Biochemist: The target is the region 4 type 2 domain of an archaeal RNA polymerase sigma factor 70 protein. The site on it is awkward: lysine and arginine lie close to glutamates, a histidine and two aromatics sit among them, and a loop joins the helices. A binder has to match charges of both signs and still cover greasy surface. What do we start from?
Target: MKNNKKKEEYISIPSHVLKDRTLSVLEALVEYLKEKQNLTYHEISILINRDERNIWTVYSRAKKKRENARKRNKK
Starting antibody, heavy and light variable domains: VH: QVQLVESGGGLVQPGGSLRLSCAASGFTFSNGPMSWVRQAPGKGLEWVSAILGNLGLTYYADSVKGRFTISRDNSKNTLYLQMNSLRAEDTAVYYCARLVEGKGPQVYFYVWGQGTLVTVSS VL: QSALTQPASVSGSPGQSITISCTGTSSDVGGYSYVSWYQQHPGKAPKLMIYGDSNRPSGVSNRFSGSKSGNTASLTISGLQAGDEADYYCSSYVSGEIKYVFGTGTKVEIK

Computed backbone of the complex, before any changes:
Amino acid sequence: MKNNKKKEEYISIPSHVLKDRTLSVLEALVEYLKEKQNLTYHEISILINRDERNIWTVYSRAKKKRENARKRNKK
Amino acid sequence: QVQLVESGGGLVQPGGSLRLSCAASGFTFSNGPMSWVRQAPGKGLEWVSAILGNLGLTYYADSVKGRFTISRDNSKNTLYLQMNSLRAEDTAVYYCARLVEGKGPQVYFYVWGQGTLVTVSS
Amino acid sequence: QSALTQPASVSGSPGQSITISCTGTSSDVGGYSYVSWYQQHPGKAPKLMIYGDSNRPSGVSNRFSGSKSGNTASLTISGLQAGDEADYYCSSYVSGEIKYVFGTGTKVEIK
């Protein structure tokens, strides 16, 4: 099977993405790519050279950390 | 709901070319992944090509690599399949499909068009 | 680029349960891929019935259920009805090759 990339994998990440200390650097990166860039797990795996299943786990952790922080702040 | 309508099929001679279109409607044709799947008369489904997300990564079945090109124009809510160097074995109904990520790192064929027939014959 | 293996046909009487198998390898069905199932009536486009091995999309009857064990996925149709007569295809992602594959298809017949 031949699968192509059309150009170099380059995406700019706004520095403010990393300011939130609720998430690890990797979690913040994956959250941004998933939610603001609307990438599939496969696309993210290509961009950052990590297994798709690992990307899924990282994103799931980020979502859980966000939910826990929201609950704490509502008190 | 998303509705997909294929067009551009027809009769073509071996070695010829066709360009298929798939118009999406129902809501914004975002950068979601899309695919072409074909079905030869009386045969099963065969995946042809996919285009993923904002990176525009494209993937092809071995049987069509180098001959077919998937592309899209989000401003027109339209997916394309450029088919060159057509052969008799390319005769099939061609479906476009919207891929959706479910739980986990897999996409599946959520919404299908009704198909457009391509016949490659002398 | 092997298709996933399905029986050519499965038959049952109205009201019975039937099971359709979809057998692949550790690189697709048995890997980290998830299996989906599609129903196709004659002359119609396929319709998604099951995704993620066992999840039903909205609007699909709970008579349809999916499961997976090892390299084999299964679609079970309970309470078999005339409208279930159709061709059924499984699909999977092939690890390491970045491609999608369909099963050979199963015709469900009601007798």
């Amino acid at each position: 099977m031949k699968n192509n990339k059309k150009k170099e994998e380059y995406i700019s990440i706004p520095s403010h993405v990393l300011k939130d200390r609720t998430l690890s650097v990797l979690e913040a990166l994956v959250e941004y790519l998933k939610e603001k860039q609307n990438l599939t797990y496969h696309e993210i795996s290509i961009l950052i050279n990590r297994d798709e299943r690992n990307i899924w786990t990282v994103y799931s952790r980020a979502k859980k950390k966000r939910e826990n922080a929201r609950k704490r702040n509502k008190k | 709901q998303v509705q997909l309508v294929e067009s551009g099929g027809g009769l073509v001679q071996p070695g010829g070319s066709l360009r298929l279109s798939c118009a999406a409607s129902g809501f914004t044709f975002s950068n979601g992944p899309m695919s072409w799947v074909r079905q030869a008369p009386g045969k099963g489904l065969e995946w042809v090509s996919a285009i993923l997300g904002n990176l525009g990564l494209t993937y092809y079945a071995d049987s069509v690599k180098g001959r077919f090109t998937i592309s899209r124009d989000n401003s027109k809510n339209t997916l394309y399949l450029q088919m060159n160097s057509l052969r008799a074995e390319d005769t099939a109904v061609y479906y476009c499909a919207r891929l959706v990520e479910g739980k986990g790192p897999q996409v599946y064929f959520y919404v299908w068009g009704q198909g457009t027939l391509v016949t490659v014959s002398s | 680029q092997s298709a996933l293996t399905q029986p050519a046909s499965v038959s049952g009487s109205p009201g019975q349960s039937i099971t359709i198998s979809c057998t692949g390898t550790s690189s697709d069905v048995g890997g980290y891929s998830y299996v989906s199932w599609y129903q196709q009536h004659p002359g119609k486009a396929p319709k998604l019935m099951i995704y993620g091995d066992s999840n039903r999309p909205s609007g699909v009857s709970n008579r349809f259920s999916g499961s997976k064990s090892g390299n084999t996925a299964s679609l079970t149709i309970s309470g078999l009805q005339a409208g279930d007569e159709a061709d059924y295809y499984c699909s999977s992602y092939v690890s390491g090759e970045i491609k999608y594959v369909f099963g050979t298809g199963t015709k469900v017949e009601i007798k």

Structural biologist: Those chains, each numbered sequentially from its first residue. Every structure and every binding effect discussed here is a computational prediction; none is a laboratory measurement. The starting antibody is our first baseline.

Biochemist: Begin with the light chain's third loop, CDR-L3. What happens to affinity with serine in place of light Glu97?

Structural biologist: Predicted affinity holds steady, and the baseline stays. Glu97 has no lasting contact with the target, and neither does the serine. Losing a charge that meets nothing probably costs little.

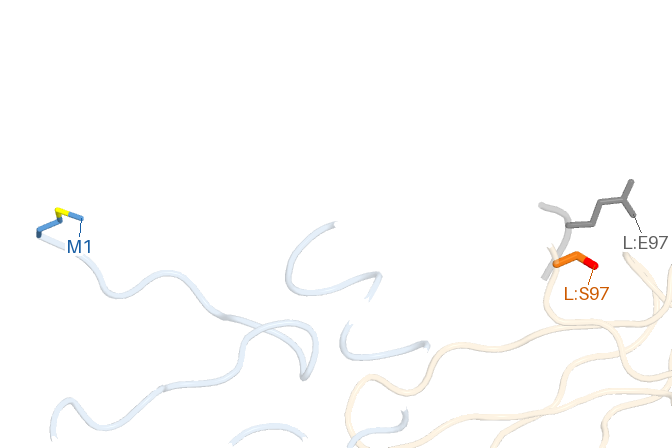
Close-up of serine in place of light Glu97, with the old side chain in gray, the new one in orange and the target's Met1 in blue. Dashes in these pictures mark polar contacts in a single prediction; the text goes by what most predictions agree on, which may be fewer bonds.

Biochemist: Now the heavy chain's third loop, CDR-H3. Does tyrosine in place of heavy Glu101 weaken or strengthen the association?

Structural biologist: It weakens it, according to the prediction, so Glu101 stays. That glutamate forms a salt bridge with target Lys34, lies against Thr40 and Tyr41, and hydrogen-bonds through its side chain to the backbone of Tyr41. The tyrosine can't be placed reliably, so its own contacts are unknown. The likely problem is that it has no negative charge to offer the lysine.

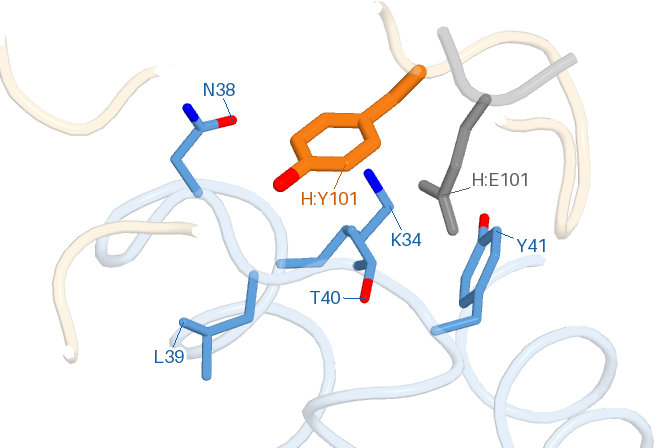
Close-up of tyrosine in place of heavy Glu101, with target residues Lys34, Asn38, Leu39, Thr40 and Tyr41.

Biochemist: In CDR-H2, isoleucine in place of heavy Thr58. Does this mutant bind more or less avidly than the baseline?

Structural biologist: Equally avidly, as modelled, and the baseline is unchanged. Neither side chain makes a lasting contact, so the switch from polar to greasy has little to act on.

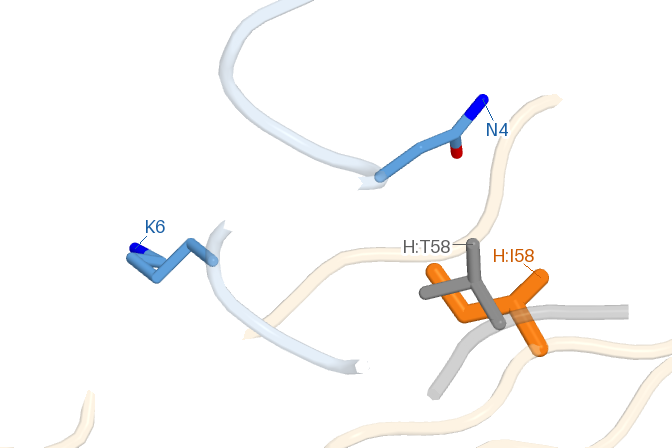
Close-up of isoleucine in place of heavy Thr58, with target residues Asn4 and Lys6.

Biochemist: Same loop, valine in place of heavy Gly53. True or false: this favors binding?

Structural biologist: False; predicted binding is unaffected, and glycine stays. Gly53 only grazes target Glu43, whereas Val53 hydrogen-bonds to it through its backbone. Heavy Asn31 also gains a backbone hydrogen bond to Asn38, but heavy Tyr59 no longer rests on His42. The gains and the loss may simply offset each other.

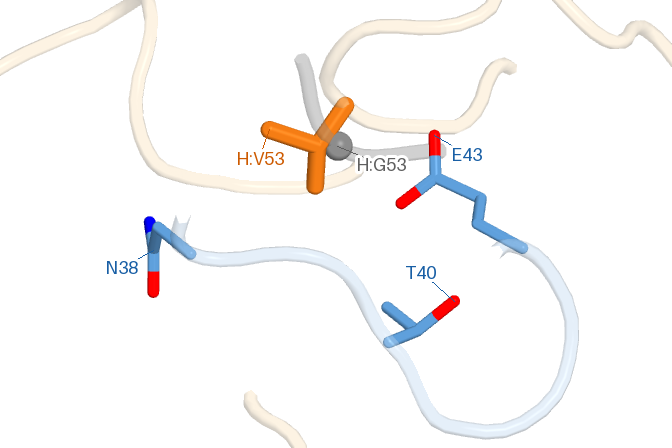
Close-up of valine in place of heavy Gly53, with target residues Asn38, Thr40 and Glu43.

Biochemist: Back to heavy Thr58, this time with aspartate in its place. What happens to affinity?

Structural biologist: It is predicted to hold steady, so the threonine remains. The aspartate does no more than brush Met1. Heavy Asn54 loses its side-chain hydrogen bond to the backbone of Gln37, and the contacts don't show why that loss goes unpunished.

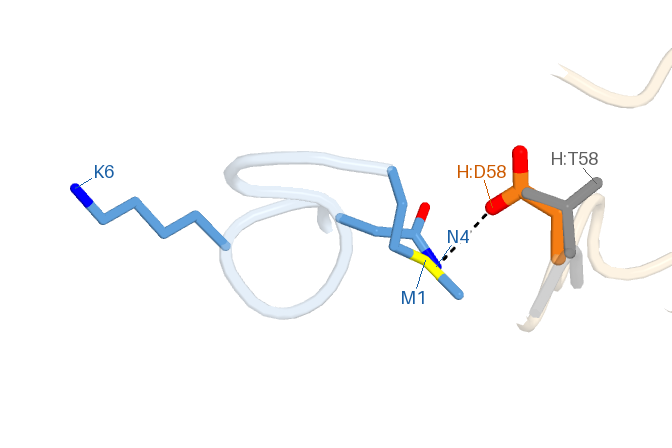
Close-up of aspartate in place of heavy Thr58, with target residues Met1, Asn4 and Lys6.

Biochemist: Next, three changes together: lysine in place of heavy Leu52 and aspartate in place of heavy Gly53, both in CDR-H2, plus phenylalanine in place of light Tyr32 in CDR-L1. Weaker or stronger?

Structural biologist: Weaker, by prediction, and none of the three is kept. In the baseline, Leu52 covers His42 and Glu43, Gly53 grazes Glu43, and light Tyr32 lies on Glu52 and Arg53. The mutant's own contacts can't be modelled with confidence. Aspartate would bring a negative charge close to Glu43, a plausible source of repulsion, but the trio can't tell us which change does the harm.

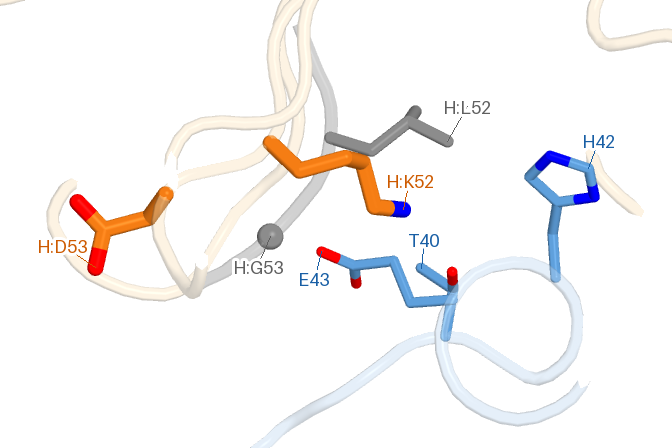
Close-up of lysine in place of heavy Leu52 and aspartate in place of heavy Gly53, laid onto the earlier design's pose, with target residues Thr40, His42 and Glu43.

Biochemist: Return to heavy Glu101, now with leucine in its place. More avid or less?

Structural biologist: Less avid, the prediction says, so the glutamate stays again. The salt bridge to Lys34 and the bond to Tyr41's backbone are what the baseline stands to lose, though the leucine's position is uncertain. Like tyrosine, leucine has no charge to pair with the lysine.

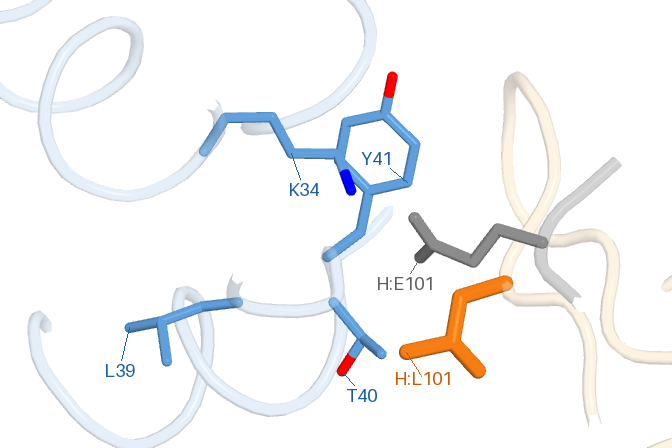
Close-up of leucine in place of heavy Glu101, laid onto the earlier design's pose, with target residues Lys34, Leu39, Thr40 and Tyr41.

Biochemist: Another trio: glutamate in place of heavy Leu55, serine in place of heavy Thr58, and glutamine in place of light Tyr93 in CDR-L3. True or false: it favors binding?

Structural biologist: False; the computed binding is about the same, and the baseline stands. The antibody shifts on the target. Leu55 had lain on Glu43 and bonded to it through its backbone; Glu55 instead lies on Ile11 and Gln37 and hydrogen-bonds to Gln37. Light Tyr93 gives up its hydrogen bond to Glu52, and the glutamine merely skims His42. Serine at 58 touches nothing lasting. Around them, heavy Asn54 moves its side-chain bond from the backbone of Gln37 to that of Lys36, Leu57 trades Ile46 for Ile11, and Tyr59 loses its bond to His42. The new contacts perhaps make up for the old.

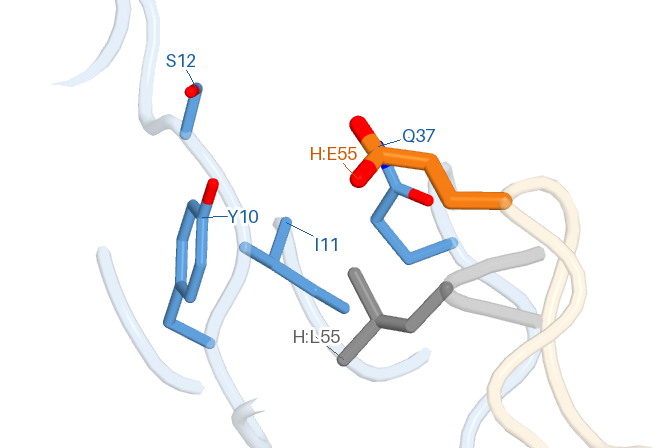
Close-up of glutamate in place of heavy Leu55, with the old binder laid onto the new pose and target residues Tyr10, Ile11, Ser12 and Gln37.

Biochemist: And aspartate in place of heavy Tyr59, at the far end of CDR-H2? What happens to affinity?

Structural biologist: No real change is predicted, and tyrosine stays. Tyr59 hydrogen-bonds to His42 and lies against it; Asp59 has no lasting contact. The antibody shifts again: heavy Leu55 lets go of Glu43 and light Ile98 of His42, while heavy Pro33 reaches Thr40, heavy Leu57 reaches Glu9 and light Tyr32 reaches Asp51. Those replacements may cover the loss.

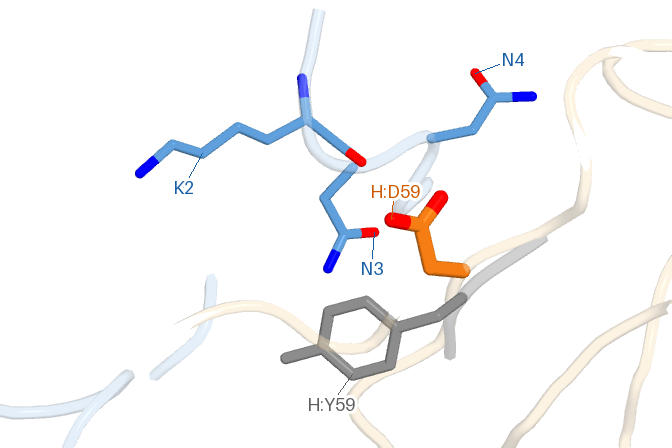
Close-up of aspartate in place of heavy Tyr59, with the old binder laid onto the new pose and target residues Lys2, Asn3 and Asn4.

Biochemist: Tyrosine in place of heavy Glu101 once more, now with lysine in place of light Tyr93 and aspartate in place of light Glu97. Does the combination weaken or strengthen the association?

Structural biologist: It is expected to weaken it, and the baseline holds. The new side chains have no reliable placement. At stake are Glu101's salt bridge with Lys34 and light Tyr93's hydrogen bond to Glu52; Glu97 touches nothing lasting. Tyrosine at 101 is predicted to weaken binding by itself, so it probably contributes here, but the lysine's share is unknown.

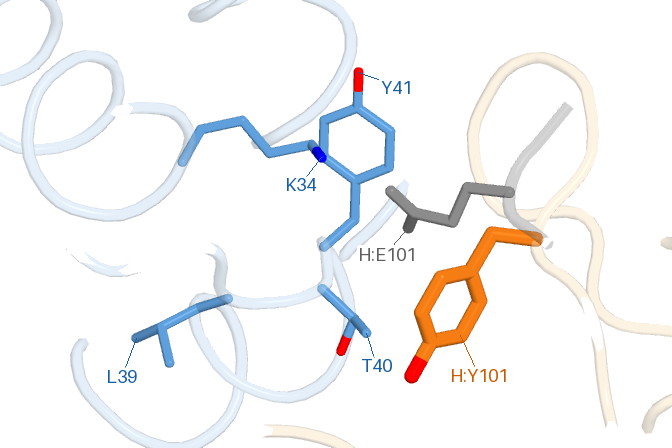
Close-up of tyrosine in place of heavy Glu101 in the triple mutant, with target residues Lys34, Leu39, Thr40 and Tyr41.

Biochemist: In CDR-H2, serine in place of heavy Asn54. More or less avid than the baseline?

Structural biologist: More avid, by prediction, so this mutant becomes the baseline. Asn54 bonds through its side chain to the backbone of Gln37 and through its own backbone to Glu43. Ser54's side chain reaches the backbones of both Gln37 and Asn38, and its backbone pairs with that of Asn38, although the bond to Glu43 drops out. The smaller side chain may let the loop sit closer.

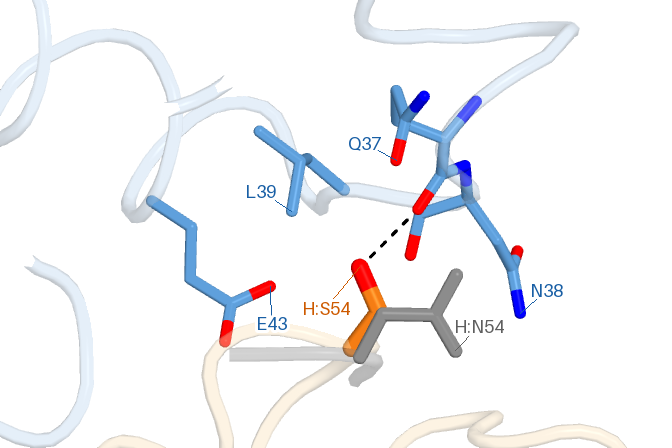
Close-up of serine in place of heavy Asn54, with target residues Gln37, Asn38, Leu39 and Glu43.

Biochemist: On top of that, asparagine in place of heavy Ser30 in CDR-H1, glutamate in place of light Tyr32, and phenylalanine in place of light Tyr100 in CDR-L3. True or false: this favors binding?

Structural biologist: True, as predicted, and all three changes carry forward. Light Tyr32 lies on Arg53 in this baseline; Glu32 forms a salt bridge with it. Light Gly96 also gains a backbone hydrogen bond to Glu52. Heavy residue 30 grazes Asn38 before and after, and light residue 100 makes no lasting contact either way. Opposite charges meeting at Arg53 is the likeliest reason, though nothing here isolates it.

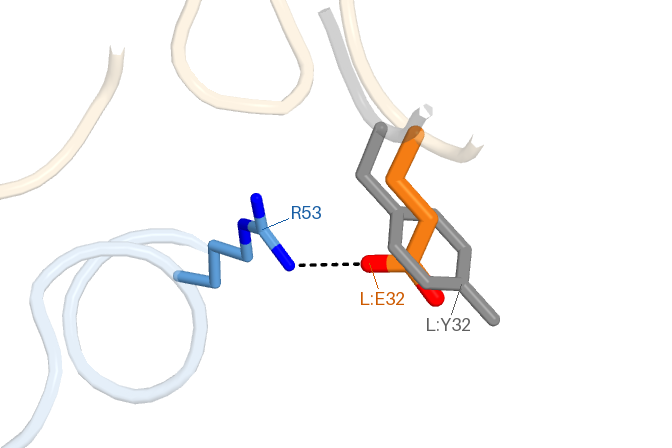
Close-up of glutamate in place of light Tyr32, with target residue Arg53.

Biochemist: Now proline in place of light Tyr93. What happens to affinity?

Structural biologist: It is predicted to fall by a large margin, so tyrosine stays. Tyr93 hydrogen-bonds to Glu52 and lies against it; the proline holds on to nothing. Other contacts go too: heavy Ser54's bond to the backbone of Asn38, heavy Lys103's contact with Trp56, and light Gly96's bond to Glu52. Proline's stiffness may be disturbing the loop at this point.

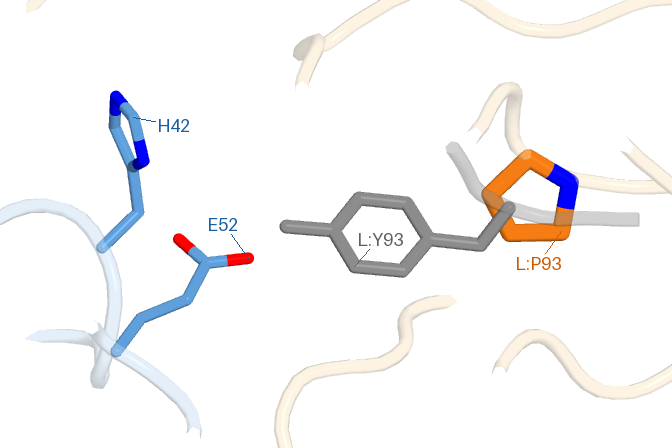
Close-up of proline in place of light Tyr93, with target residues His42 and Glu52.

Biochemist: Proline again, but in place of light Ile98, a few residues along. Weaker or stronger?

Structural biologist: Stronger, in the prediction, and Pro98 joins the baseline. Isoleucine and proline both lie against His42, so the listed contacts don't explain the gain. A stiffer loop may suit this spot, but that is a guess.

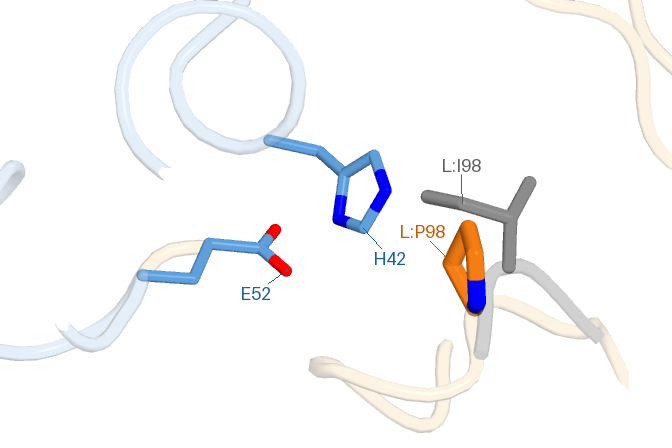
Close-up of proline in place of light Ile98, with target residues His42 and Glu52.

Biochemist: In CDR-H3, serine in place of heavy Gln106. More avid or less?

Structural biologist: More avid, the model suggests, and the serine is kept. Neither residue has a lasting contact with the target, so the contacts leave this gain unexplained.

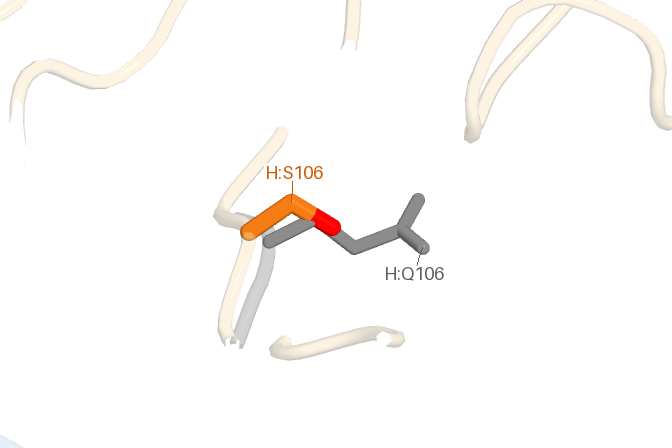
Close-up of serine in place of heavy Gln106, with no target residue close enough to be drawn.

Biochemist: Three changes at once: glutamine in place of heavy Thr58, leucine in place of heavy Pro105, and tryptophan in place of light Gly96. True or false: they favor binding?

Structural biologist: False; they are predicted to disfavor it strongly, and the baseline keeps its residues. Leu105 covers the same Tyr41, Glu52, Arg53 and Trp56 as Pro105, and Gln58 just grazes Asn4. Gly96's backbone bond to Glu52 gives way to a glancing touch from the tryptophan. Light Tyr93 loses Glu52 entirely and heavy Lys103 loses Trp56, while heavy Gly104 gains a backbone bond to Trp56. The tryptophan's bulk may be crowding the loop, but the three changes aren't separated.

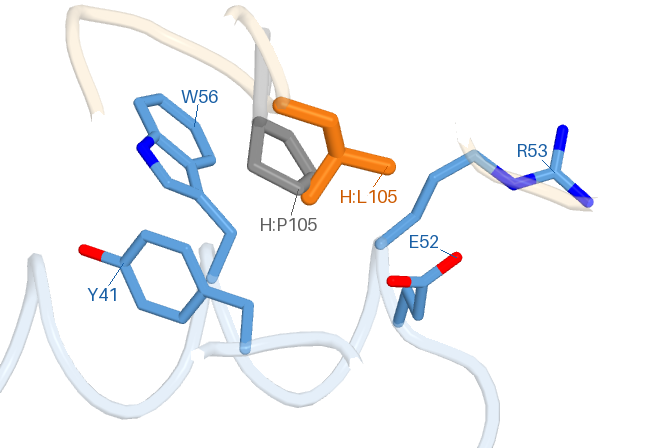
Close-up of leucine in place of heavy Pro105, with target residues Tyr41, Glu52, Arg53 and Trp56.

Biochemist: So which design stands as the best overall?

Structural biologist: The baseline with serine at heavy 106. It carries heavy Asn30, Ser54 and Ser106, and light Glu32, Pro98 and Phe100, and its predicted binding is far better than the starting antibody's.
Final design: VH: QVQLVESGGGLVQPGGSLRLSCAASGFTFNNGPMSWVRQAPGKGLEWVSAILGSLGLTYYADSVKGRFTISRDNSKNTLYLQMNSLRAEDTAVYYCARLVEGKGPSVYFYVWGQGTLVTVSS VL: QSALTQPASVSGSPGQSITISCTGTSSDVGGESYVSWYQQHPGKAPKLMIYGDSNRPSGVSNRFSGSKSGNTASLTISGLQAGDEADYYCSSYVSGEPKFVFGTGTKVEIK

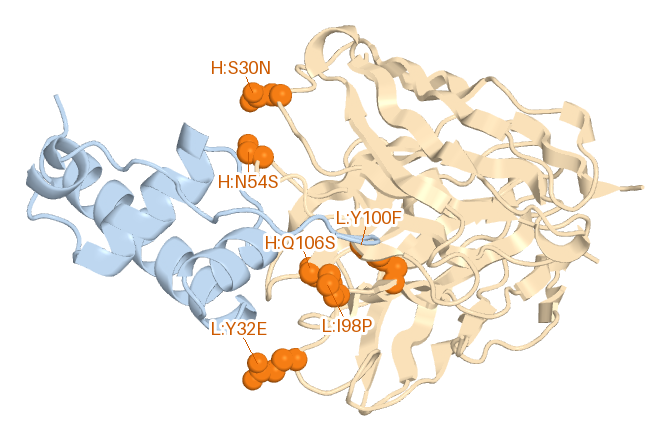
The whole final complex, with the target in pale blue, the binder in pale orange and the side chains that differ from the start as orange spheres.

Biochemist: What, then, does this target want from a binder?

Structural biologist: The predictions favor a negative charge at heavy 101 to meet Lys34; both uncharged replacements weaken binding. At heavy 54 they favor a small polar residue that reaches the loop backbone at Gln37 and Asn38. Light 32 appears to suit a glutamate facing Arg53, though that change arrives in company.

Biochemist: And the rest of CDR-L3?

Structural biologist: Keep tyrosine at light 93, against Glu52, and avoid proline there; glutamine is tolerated only within a trio that shifts the pose. Proline does suit light 98, beside His42. Glycine at light 96 looks worth keeping, since tryptophan appears in a much weaker trio.

Biochemist: Where is there freedom, and where should one be careful?

Structural biologist: Heavy 58 accepts isoleucine or aspartate without a predicted change. Heavy Tyr59 meets His42, yet aspartate is tolerated there in the starting antibody. Heavy Leu52 and Pro105 cover His42 and the Tyr41–Trp56 patch, but their replacements were only tested in groups, so their individual worth is open. Be wary of adding negative charge at heavy 53, near Glu43: valine is harmless there, while aspartate belongs to a weakened trio. And heavy 106 is a reminder that a residue touching nothing can still matter to the prediction.